How can an antibody grip a surface where charged side chains sit among oily ones? This largely helical site on competence protein ComFB poses that problem: covering hydrophobic groups is generally favorable, but covering a charge strips away water and calls for a partner in its place. The structures and rankings here all come from computation, and none from experiment.

Target sequence: MLNISNYYERLVIDQLWRLAEQADEPFSQAFQEDVACLALNKLPPCYVRNTIDKGINVNEQQYQEMAGAVDIAVEQAIQQVLRRPREHRND

Starting antibody Fv: VH: QLQLQESGPGLVKPSETLTLTCTVSGGPILSRDANNVWIRQPPGKGLEWIGHIRSGGLTAYNPSLKSRVTVSVDTSKNQFSLKLNSVAATDTALYYCARIFQRSRYDIKVIWGQGTLVTVSS VL: QSALTQPASVSGSPGQSITISCTGTSSDVGRVSNRSWYQQHPGKAPELMIYKVSLRPSGVSDRFSGSKSGNTASLTISGLQAEDEADYYCSSSNILGVYVFGGGTKLTVL

Here is the predicted structure of the unmutated complex.
């Protein structure tokens, strides 16, 4: 069993958490999973053995570029989920 | 420390395009913790949000203005801009740029420019 | 069209508590109803007083408090003082960052 993970999963989850903190109502698990899957499928692979070490070694400019890419992917994912007819959404 | 300064014309003729620029000093123009916004206030009236540009270059606009408005950023000059097409007398207002940013998990701040009055008149 | 309704004016006497209401409409699932309140004195830019319904930025007096019940947010000012006389605007945003202001409320301190 390999001990590897995608660093973008951390960044996407962090962005969803930040959005959820601003909301008056909790996001459903299904909404968050749909958005996360759509967003991650728009992002390049970034597999590492240790996401903490990757975070320490990313400089500010690199972080802002990665965070910007995550924010674009998450917004596109949200728009895709919200375009679905209400009766077909899992929230 | 962090400062915003508007620049642009004070007088614009009807049907022309209004362009305003906001220069941000004291920090990078795009940051995950910040949102660069345009707000206007017609004389004697309330506040109206126009639009914003944030991390990733993502924009959102007031639906009533969306067909006429563009907000853009120039990261090399640390500026963001408002372009409002086909102006009319109802676009006469005090225009503000502002930056909403999170200083910490429990502290948010809004920094305003000085505001610039734009009059639409022939 | 604004989706946030505020009273046009409210008044109170020094030392009293007053409340300004801000009523929005329900919307689709995934809406962020991050209610904020701004204070604006004549000739000056607005100042943020409350965000995320009930949080105060640093430097804002604890005389200002916010709450929400259903679609109605409230700003309460306790211990009313003369400098509280101003226009007050509520605002709301959605998950895509589309923002709206209420029409504003003029507070008069008698």
């Amino acid at each position: 069993m390999l001990n590897i993970s995608n660093y973008y999963e951390r960044l996407v989850i962090d962005q969803l958490w930040r959005l959820a903190e601003q909301a008056d109502e909790p996001f459903s698990q299904a909404f968050q999973e749909d958005v996360a899957c759509l967003a991650l499928n728009k992002l390049p692979p970034c597999y590492v053995r240790n996401t903490i070490d990757k975070g320490i070694n990313v400089n500010e400019q690199q972080y802002q570029e990665m965070a910007g890419a995550v924010d674009i992917a998450v917004e596109q994912a949200i728009q895709q989920v919200l375009r679905r007819p209400r009766e077909h959404r899992n929230d | 420390q962090l400062q915003l300064q508007e620049s642009g014309p004070g007088l614009v003729k009807p049907s022309e395009t209004l362009t305003l620029t906001c220069t941000v000093s004291g920090g990078p123009i795009l940051s995950r913790d910040a949102n660069n916004v345009w707000i206007r206030q017609p004389p004697g009236k309330g506040l109206e949000w126009i639009g914003h540009i944030r991390s990733g270059g993502l924009t959102a606009y007031n639906p009533s203005l969306k067909s006429r408005v563009t907000v853009s950023v120039d990261t090399s000059k640390n500026q963001f801009s408002l372009k409002l097409n086909s102006v009319a007398a109802t676009d006469t207002a005090l225009y503000y740029c502002a930056r909403i940013f999170q200083r910490s998990r429990y502290d948010i701040k809004v920094i305003w420019g000085q505001g610039t009055l734009v009059t639409v008149s022939s | 069209q604004s989706a946030l309704t505020q009273p046009a004016s409210v008044s109170g006497s020094p030392g009293q508590s007053i409340t300004i209401s801000c009523t929005g409409t329900s919307s689709d699932v995934g809406r962020v109803s991050n209610r904020s309140w701004y204070q604006q004195h004549p000739g000056k830019a607005p100042e943020l007083m409350i965000y995320k319904v009930s949080l105060r930025p640093s430097g804002v007096s604890d005389r200002f408090s916010g709450s929400k019940s259903g679609n109605t947010a409230s700003l309460t000012i306790s211990g009313l003082q003369a400098e509280d006389e101003a226009d007050y605007y509520c605002s709301s945003s959605n998950i895509l960052g589309v923002y709206v202001f209420g029409g504003g409320t003029k507070l008069t301190v008698l």

Binder residues carry the label VH or VL, and unlabelled residues belong to ComFB. Numbering is sequential along each chain rather than by an antibody scheme. Each candidate is made from, and compared with, the template: the best design so far, initially the starting Fv.

What follows from VH R32D + VH R105K? VH Arg32, in CDR-H1, forms a salt bridge with Asp71, hydrogen bonds to Tyr63 and lies against Arg18 and Ala67. VH Arg105, in CDR-H3, pairs with Glu21.

Prediction: The candidate ranks far lower, with no reliable model of the complex. Placing an acid beside Asp71 is a plausible cause, although the two edits cannot be separated.

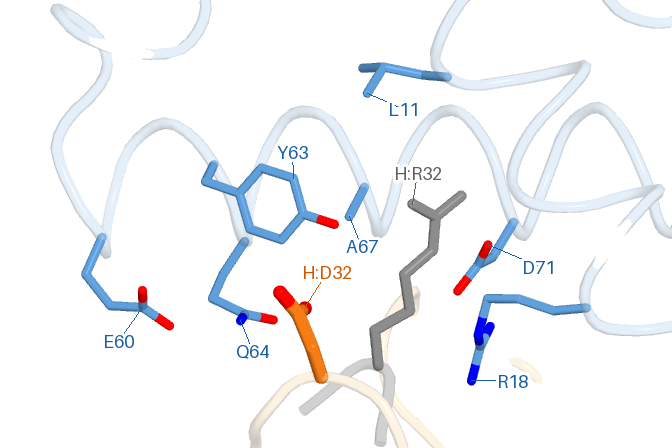
VH R32D is overlaid on the template's pose near Arg18, Tyr63 and Asp71, with the old side chain gray, the new one orange and target residues blue. These views use one predicted model apiece and draw its polar contacts as dashes; the text counts only contacts that most of the models share.

How does VL V29K fare? This CDR-L1 valine only grazes Leu82.

Prediction: It ranks lower, and its placement on the target is uncertain. So faint a contact explains little; the valine may instead help support its own loop.

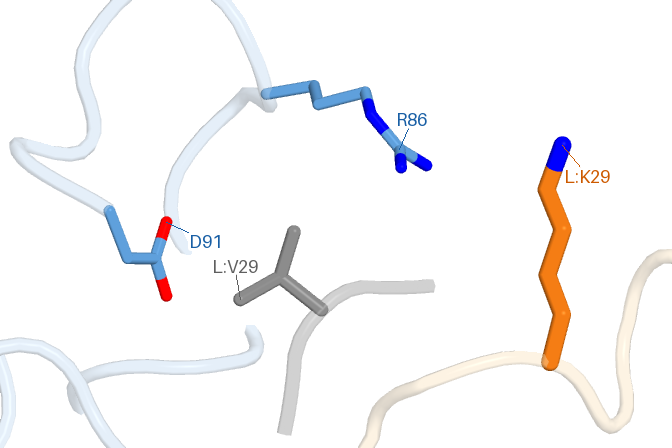
VL V29K is overlaid on the template's pose, with Arg86 and Asp91.

What about VL S27Y, which puts an aromatic ring in place of a CDR-L1 serine that has no lasting target contact?

Prediction: The ranking is about the same, and the template stays. The tyrosine finds no steady partner either.

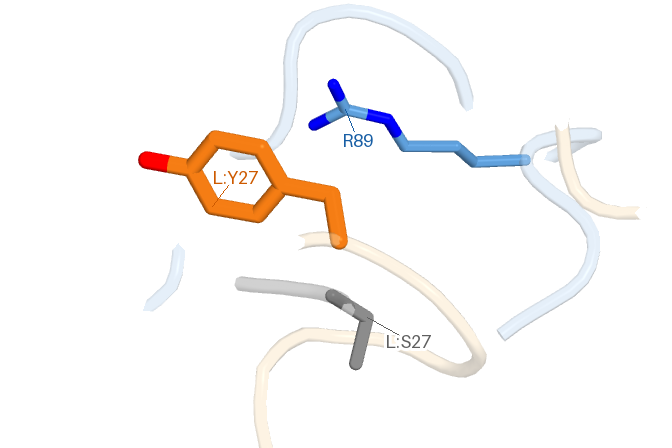
VL S27Y is shown with Arg89.

What does VH I108L + VL V32L do? VH Ile108, in CDR-H3, makes no consistent contact, while VL Val32, in CDR-L1, rests on Ala23.

Prediction: This candidate ranks roughly level and is set aside. Neither leucine holds a target contact, which suggests that the packing on Ala23 is dispensable.

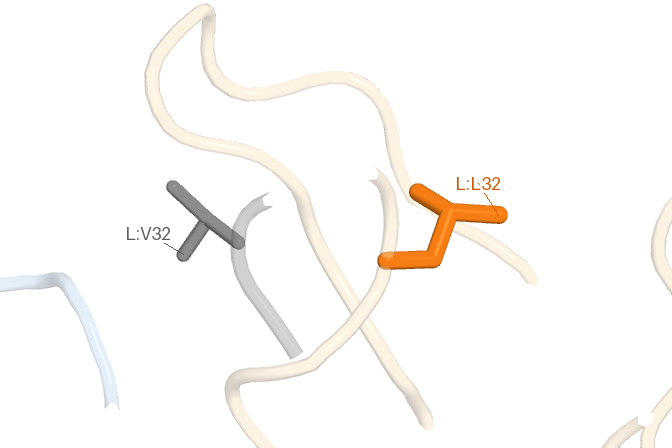
VL V32L is shown with the template overlaid on the new pose and no target residue close enough to draw.

How does VH F101T + VL G97I compare? Neither the CDR-H3 phenylalanine nor the CDR-L3 glycine steadily touches ComFB.

Prediction: The pair ranks lower and yields no trustworthy pose. Lost contacts cannot account for this, though removing a ring or replacing a flexible glycine could reshape the loops.

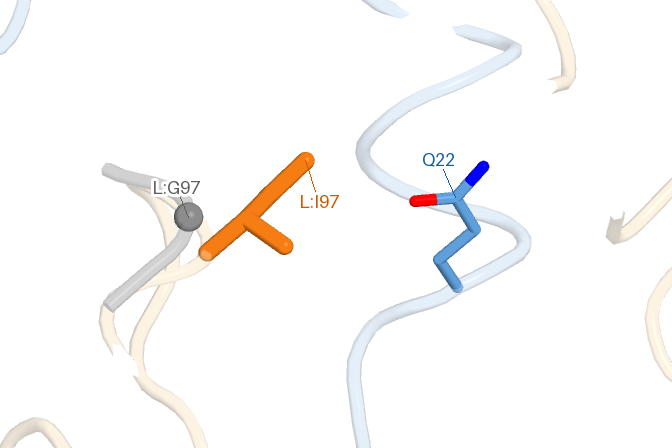
VL G97I is shown with Gln22.

What happens with VL S93K? This short CDR-L3 serine has no regular partner on the target.

Prediction: The candidate ranks higher and becomes the template. VL Lys93 hydrogen bonds to Gln22, probably because its length carries a donor across a gap that serine cannot span. Elsewhere, a bond appears between the backbones of VL Ser33 and Asp24.

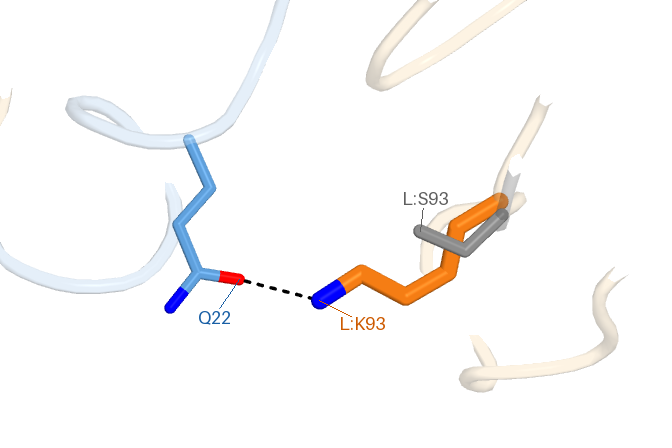
VL S93K is shown with Gln22.

Where does VL L96T land? The leucine, also in CDR-L3, nestles against Ile78 and Gln79 on a target helix.

Prediction: It ranks far lower, without a dependable pose. Threonine is shorter and more polar, so it probably cannot cover this part of the helix as leucine does.

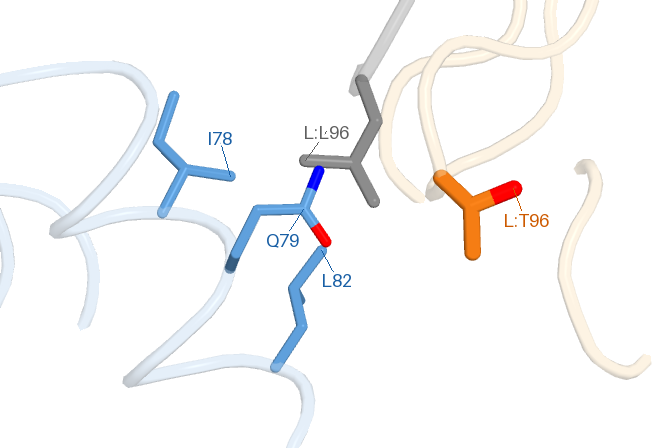
VL L96T is shown with Ile78, Gln79 and Leu82.

What comes of VL G30R, at a CDR-L1 glycine with no persistent target contact?

Prediction: The rank hardly moves, so the glycine stays. The arginine does lie against Phe31 and Leu82, but the cost of bringing a charge to a hydrophobic patch may cancel the added packing.

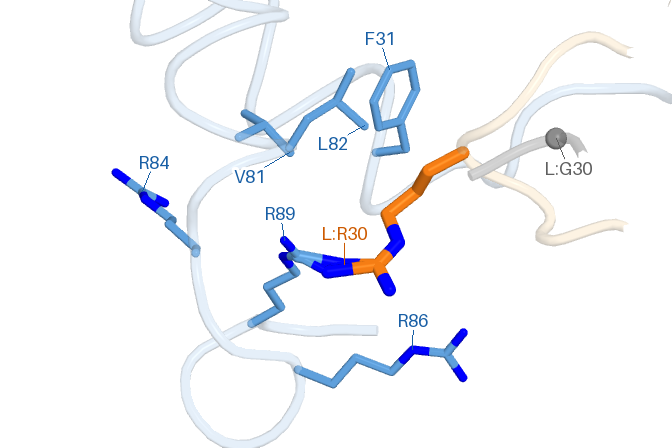
VL G30R is shown with Phe31, Leu82, Arg84 and Arg86.

How does VH S55Q + VL R35A turn out? VH Ser55, in CDR-H2, hydrogen bonds to Asp71, and VL Arg35, in CDR-L1, uses its backbone to bond to Asp24.

Prediction: Together they rank far lower, and the complex cannot be modelled with confidence. Glutamine may be too long for the serine's niche, or alanine may leave CDR-L1 less well supported.

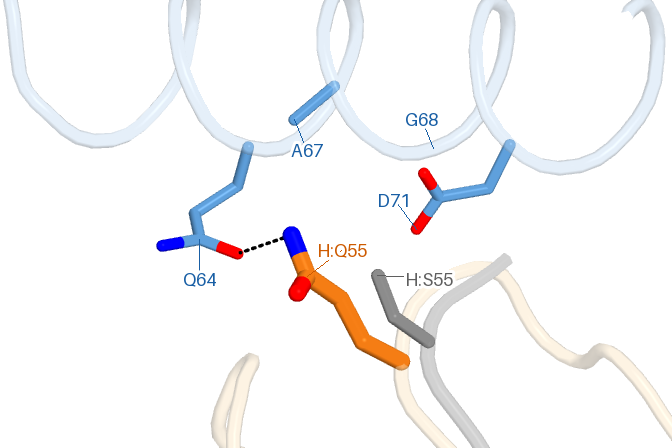
VH S55Q is shown with Ala67, Gly68 and Asp71.

What is the effect of VH R105N + VL S33K? In this template VH Arg105 only brushes Glu21, while VL Ser33 bonds to Asp24, backbone to backbone.

Prediction: The result ranks far lower. VH Asn105 still brushes Glu21, and VL Lys33 scarcely reaches Asp24. That aspartate gains a bond from the backbone of VL Asn34 but loses its contacts with VL Arg35 and VL Val53. A disturbed fit around Asp24 seems likely, though neither edit is tested alone.

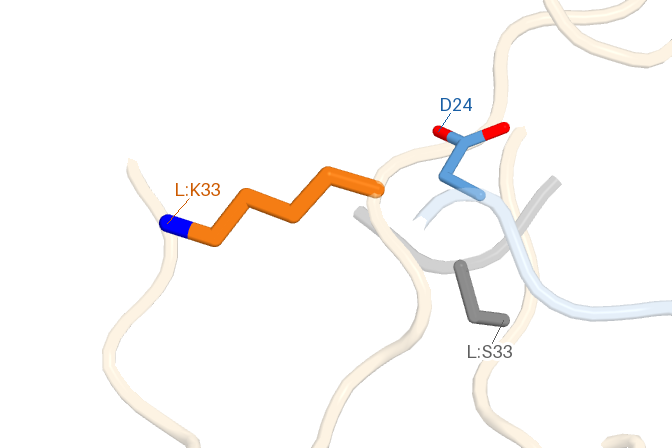
VL S33K is shown with Asp24, with the template overlaid on the new pose.

What about VH S55P + VL L96H? The serine bonds to Asp71, and the leucine covers Ile78 and Gln79.

Prediction: This candidate ranks far lower and has no convincing pose. Proline lacks the serine's hydroxyl and constrains the backbone. Histidine, like threonine before it, is more polar than leucine, so either edit could be responsible.

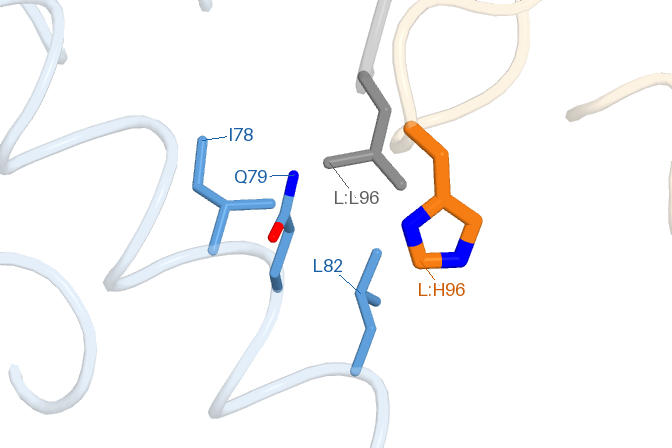
VL L96H is overlaid on the template's pose, with Ile78, Gln79 and Leu82.

How does the design respond to VL K52V? This CDR-L2 lysine lies along Gln22 and hydrogen bonds to the backbone of Glu21.

Prediction: Valine ranks far lower, leaving the binder's position unresolved. Its side chain has neither the reach nor the amino group of lysine, which probably suits the exposed backbone carbonyls near the end of this target helix.

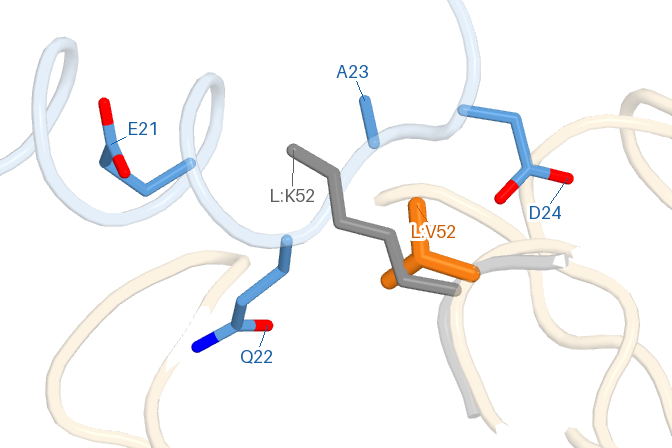
VL K52V is overlaid on the template's pose, with Glu21, Gln22, Ala23 and Asp24.

What does VH A60Q bring? The alanine sits in CDR-H2 and makes no sustained contact with ComFB.

Prediction: It ranks higher and joins VL S93K in the template. VH Gln60 hydrogen bonds to Glu75, apparently because the longer side chain brings an amide donor within reach of the carboxylate.

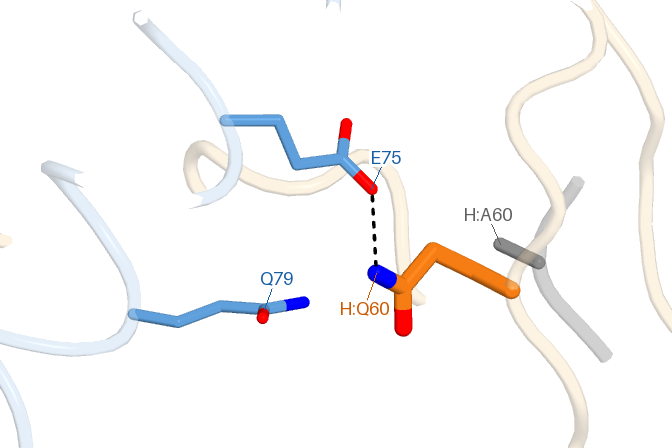
VH A60Q is shown with Glu75 and Gln79.

How do the edits VL V32L + VL R35A behave together? VL Val32 now touches Ala23 and Phe27, and the backbone of VL Arg35 bonds to Asp24.

Prediction: The combination ranks far lower. VL Ala35 loses hold of Asp24, which bonds instead to the backbones of VL Arg31, VL Leu32 and VL Ser33. Farther off, VH Gln60 releases Glu75, and VH Gln102 and VL Lys52 stop packing against Gln22. Since VL V32L is tolerated in an earlier pair, suspicion falls on removing the arginine, although the template has since changed.

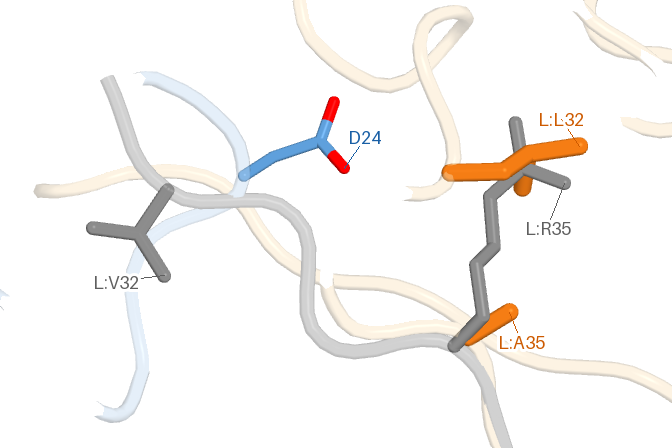
VL V32L + VL R35A is shown with Asp24, with the template overlaid on the new pose.

Where does VH G56H + VL N34S stand? VH Gly56, in CDR-H2, just skims Ile72. VL Asn34, in CDR-L1, bonds to the backbone of Gln22 and, through its own backbone, to Asp24.

Prediction: The pair ranks higher, and both edits enter the template. VH His56 settles against Gly68, where the lack of a side chain plausibly leaves room for a ring. VL Ser34 keeps the bond to Gln22 and meets Asp24 with its hydroxyl, while VL Val32 leaves Ala23. The gain could come from either edit or both.

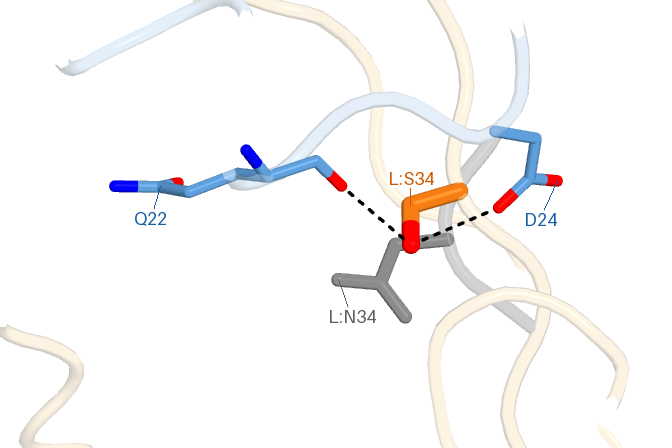
VL N34S is shown with Gln22 and Asp24.

What results from VH R32L + VL R35I? VH Arg32 pairs with Asp71, bonds to Gln15 and Tyr63, and lies against Arg18 and Ala67. VL Arg35 still offers its backbone to Asp24.

Prediction: This candidate ranks far lower, and no credible pose emerges. Leucine cannot reproduce the polar network of VH Arg32, and isoleucine may alter the shape of CDR-L1; their shares in the drop are unknown.

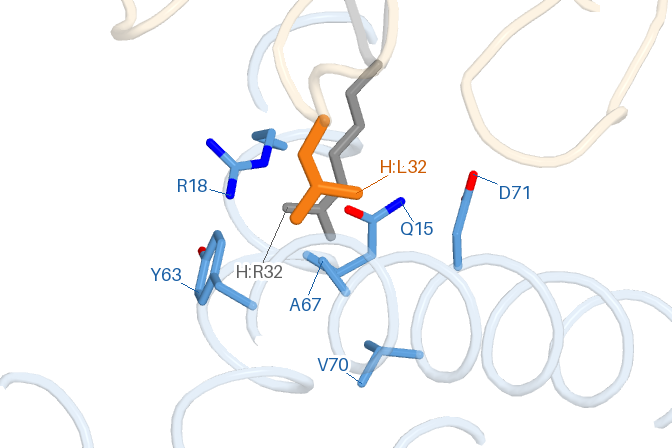
VH R32L is shown with Gln15, Arg18, Tyr63 and Asp71.

How does VL D28Q fare? This CDR-L1 aspartate makes only glancing contact with Arg89.

Prediction: It ranks about even with the template and is not kept. The glutamine has no stable partner, while VL Arg31 comes to rest against Asp91. The charge at this edge position seems to matter little.

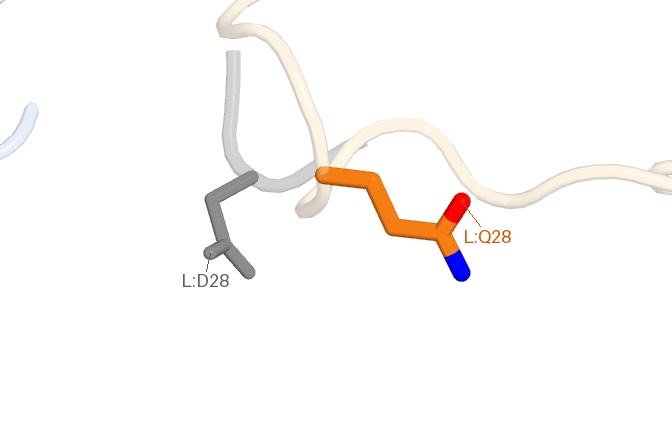
VL D28Q is shown with the template overlaid on the new pose and no target residue close enough to draw.

The best design overall carries VH G56H + VH A60Q + VL N34S + VL S93K. It ranks far higher than the start, and its interface is predicted with moderate confidence.

Its sequence: VH: QLQLQESGPGLVKPSETLTLTCTVSGGPILSRDANNVWIRQPPGKGLEWIGHIRSHGLTQYNPSLKSRVTVSVDTSKNQFSLKLNSVAATDTALYYCARIFQRSRYDIKVIWGQGTLVTVSS VL: QSALTQPASVSGSPGQSITISCTGTSSDVGRVSSRSWYQQHPGKAPELMIYKVSLRPSGVSDRFSGSKSGNTASLTISGLQAEDEADYYCSSKNILGVYVFGGGTKLTVL

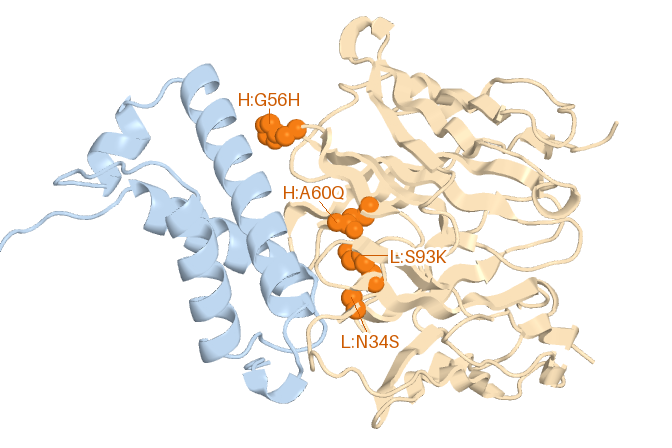
The whole complex shows ComFB in pale blue and the binder in pale orange, with side chains that differ from the start as orange spheres.

Along the target helix bearing Asp71 and Glu75, the predictions favor positive charges and hydrogen bond donors: VH Arg32 for Asp71, and VH Arg54 with VH Gln60 for Glu75. Nearby, VH Asp33 pairs with Arg18 and VH His56 covers Gly68. Aliphatic side chains supply the packing, with VH Leu58 over Ile72, VL Ile95 among Leu19, Phe27, Phe31 and Ile78, and VL Leu96 against Ile78 and Gln79. Of these aliphatic positions, only VL Leu96 is tested.

From Glu21 to Asp24, the predictions favor long donors at VL Lys52 and VL Lys93, together with a CDR-L1 that presents VL Ser33, VL Ser34 and VL Arg35 to Asp24. They argue against shortening VL Lys52 or making VL Leu96 polar and, on the evidence of paired edits only, against replacing VH Arg32, VH Ser55, VH Arg105, VL Ser33 or VL Arg35. Extra bulk at the edge of CDR-L1 brings no predicted gain in binding; the favored additions give a polar target group a partner while leaving the central contacts in place.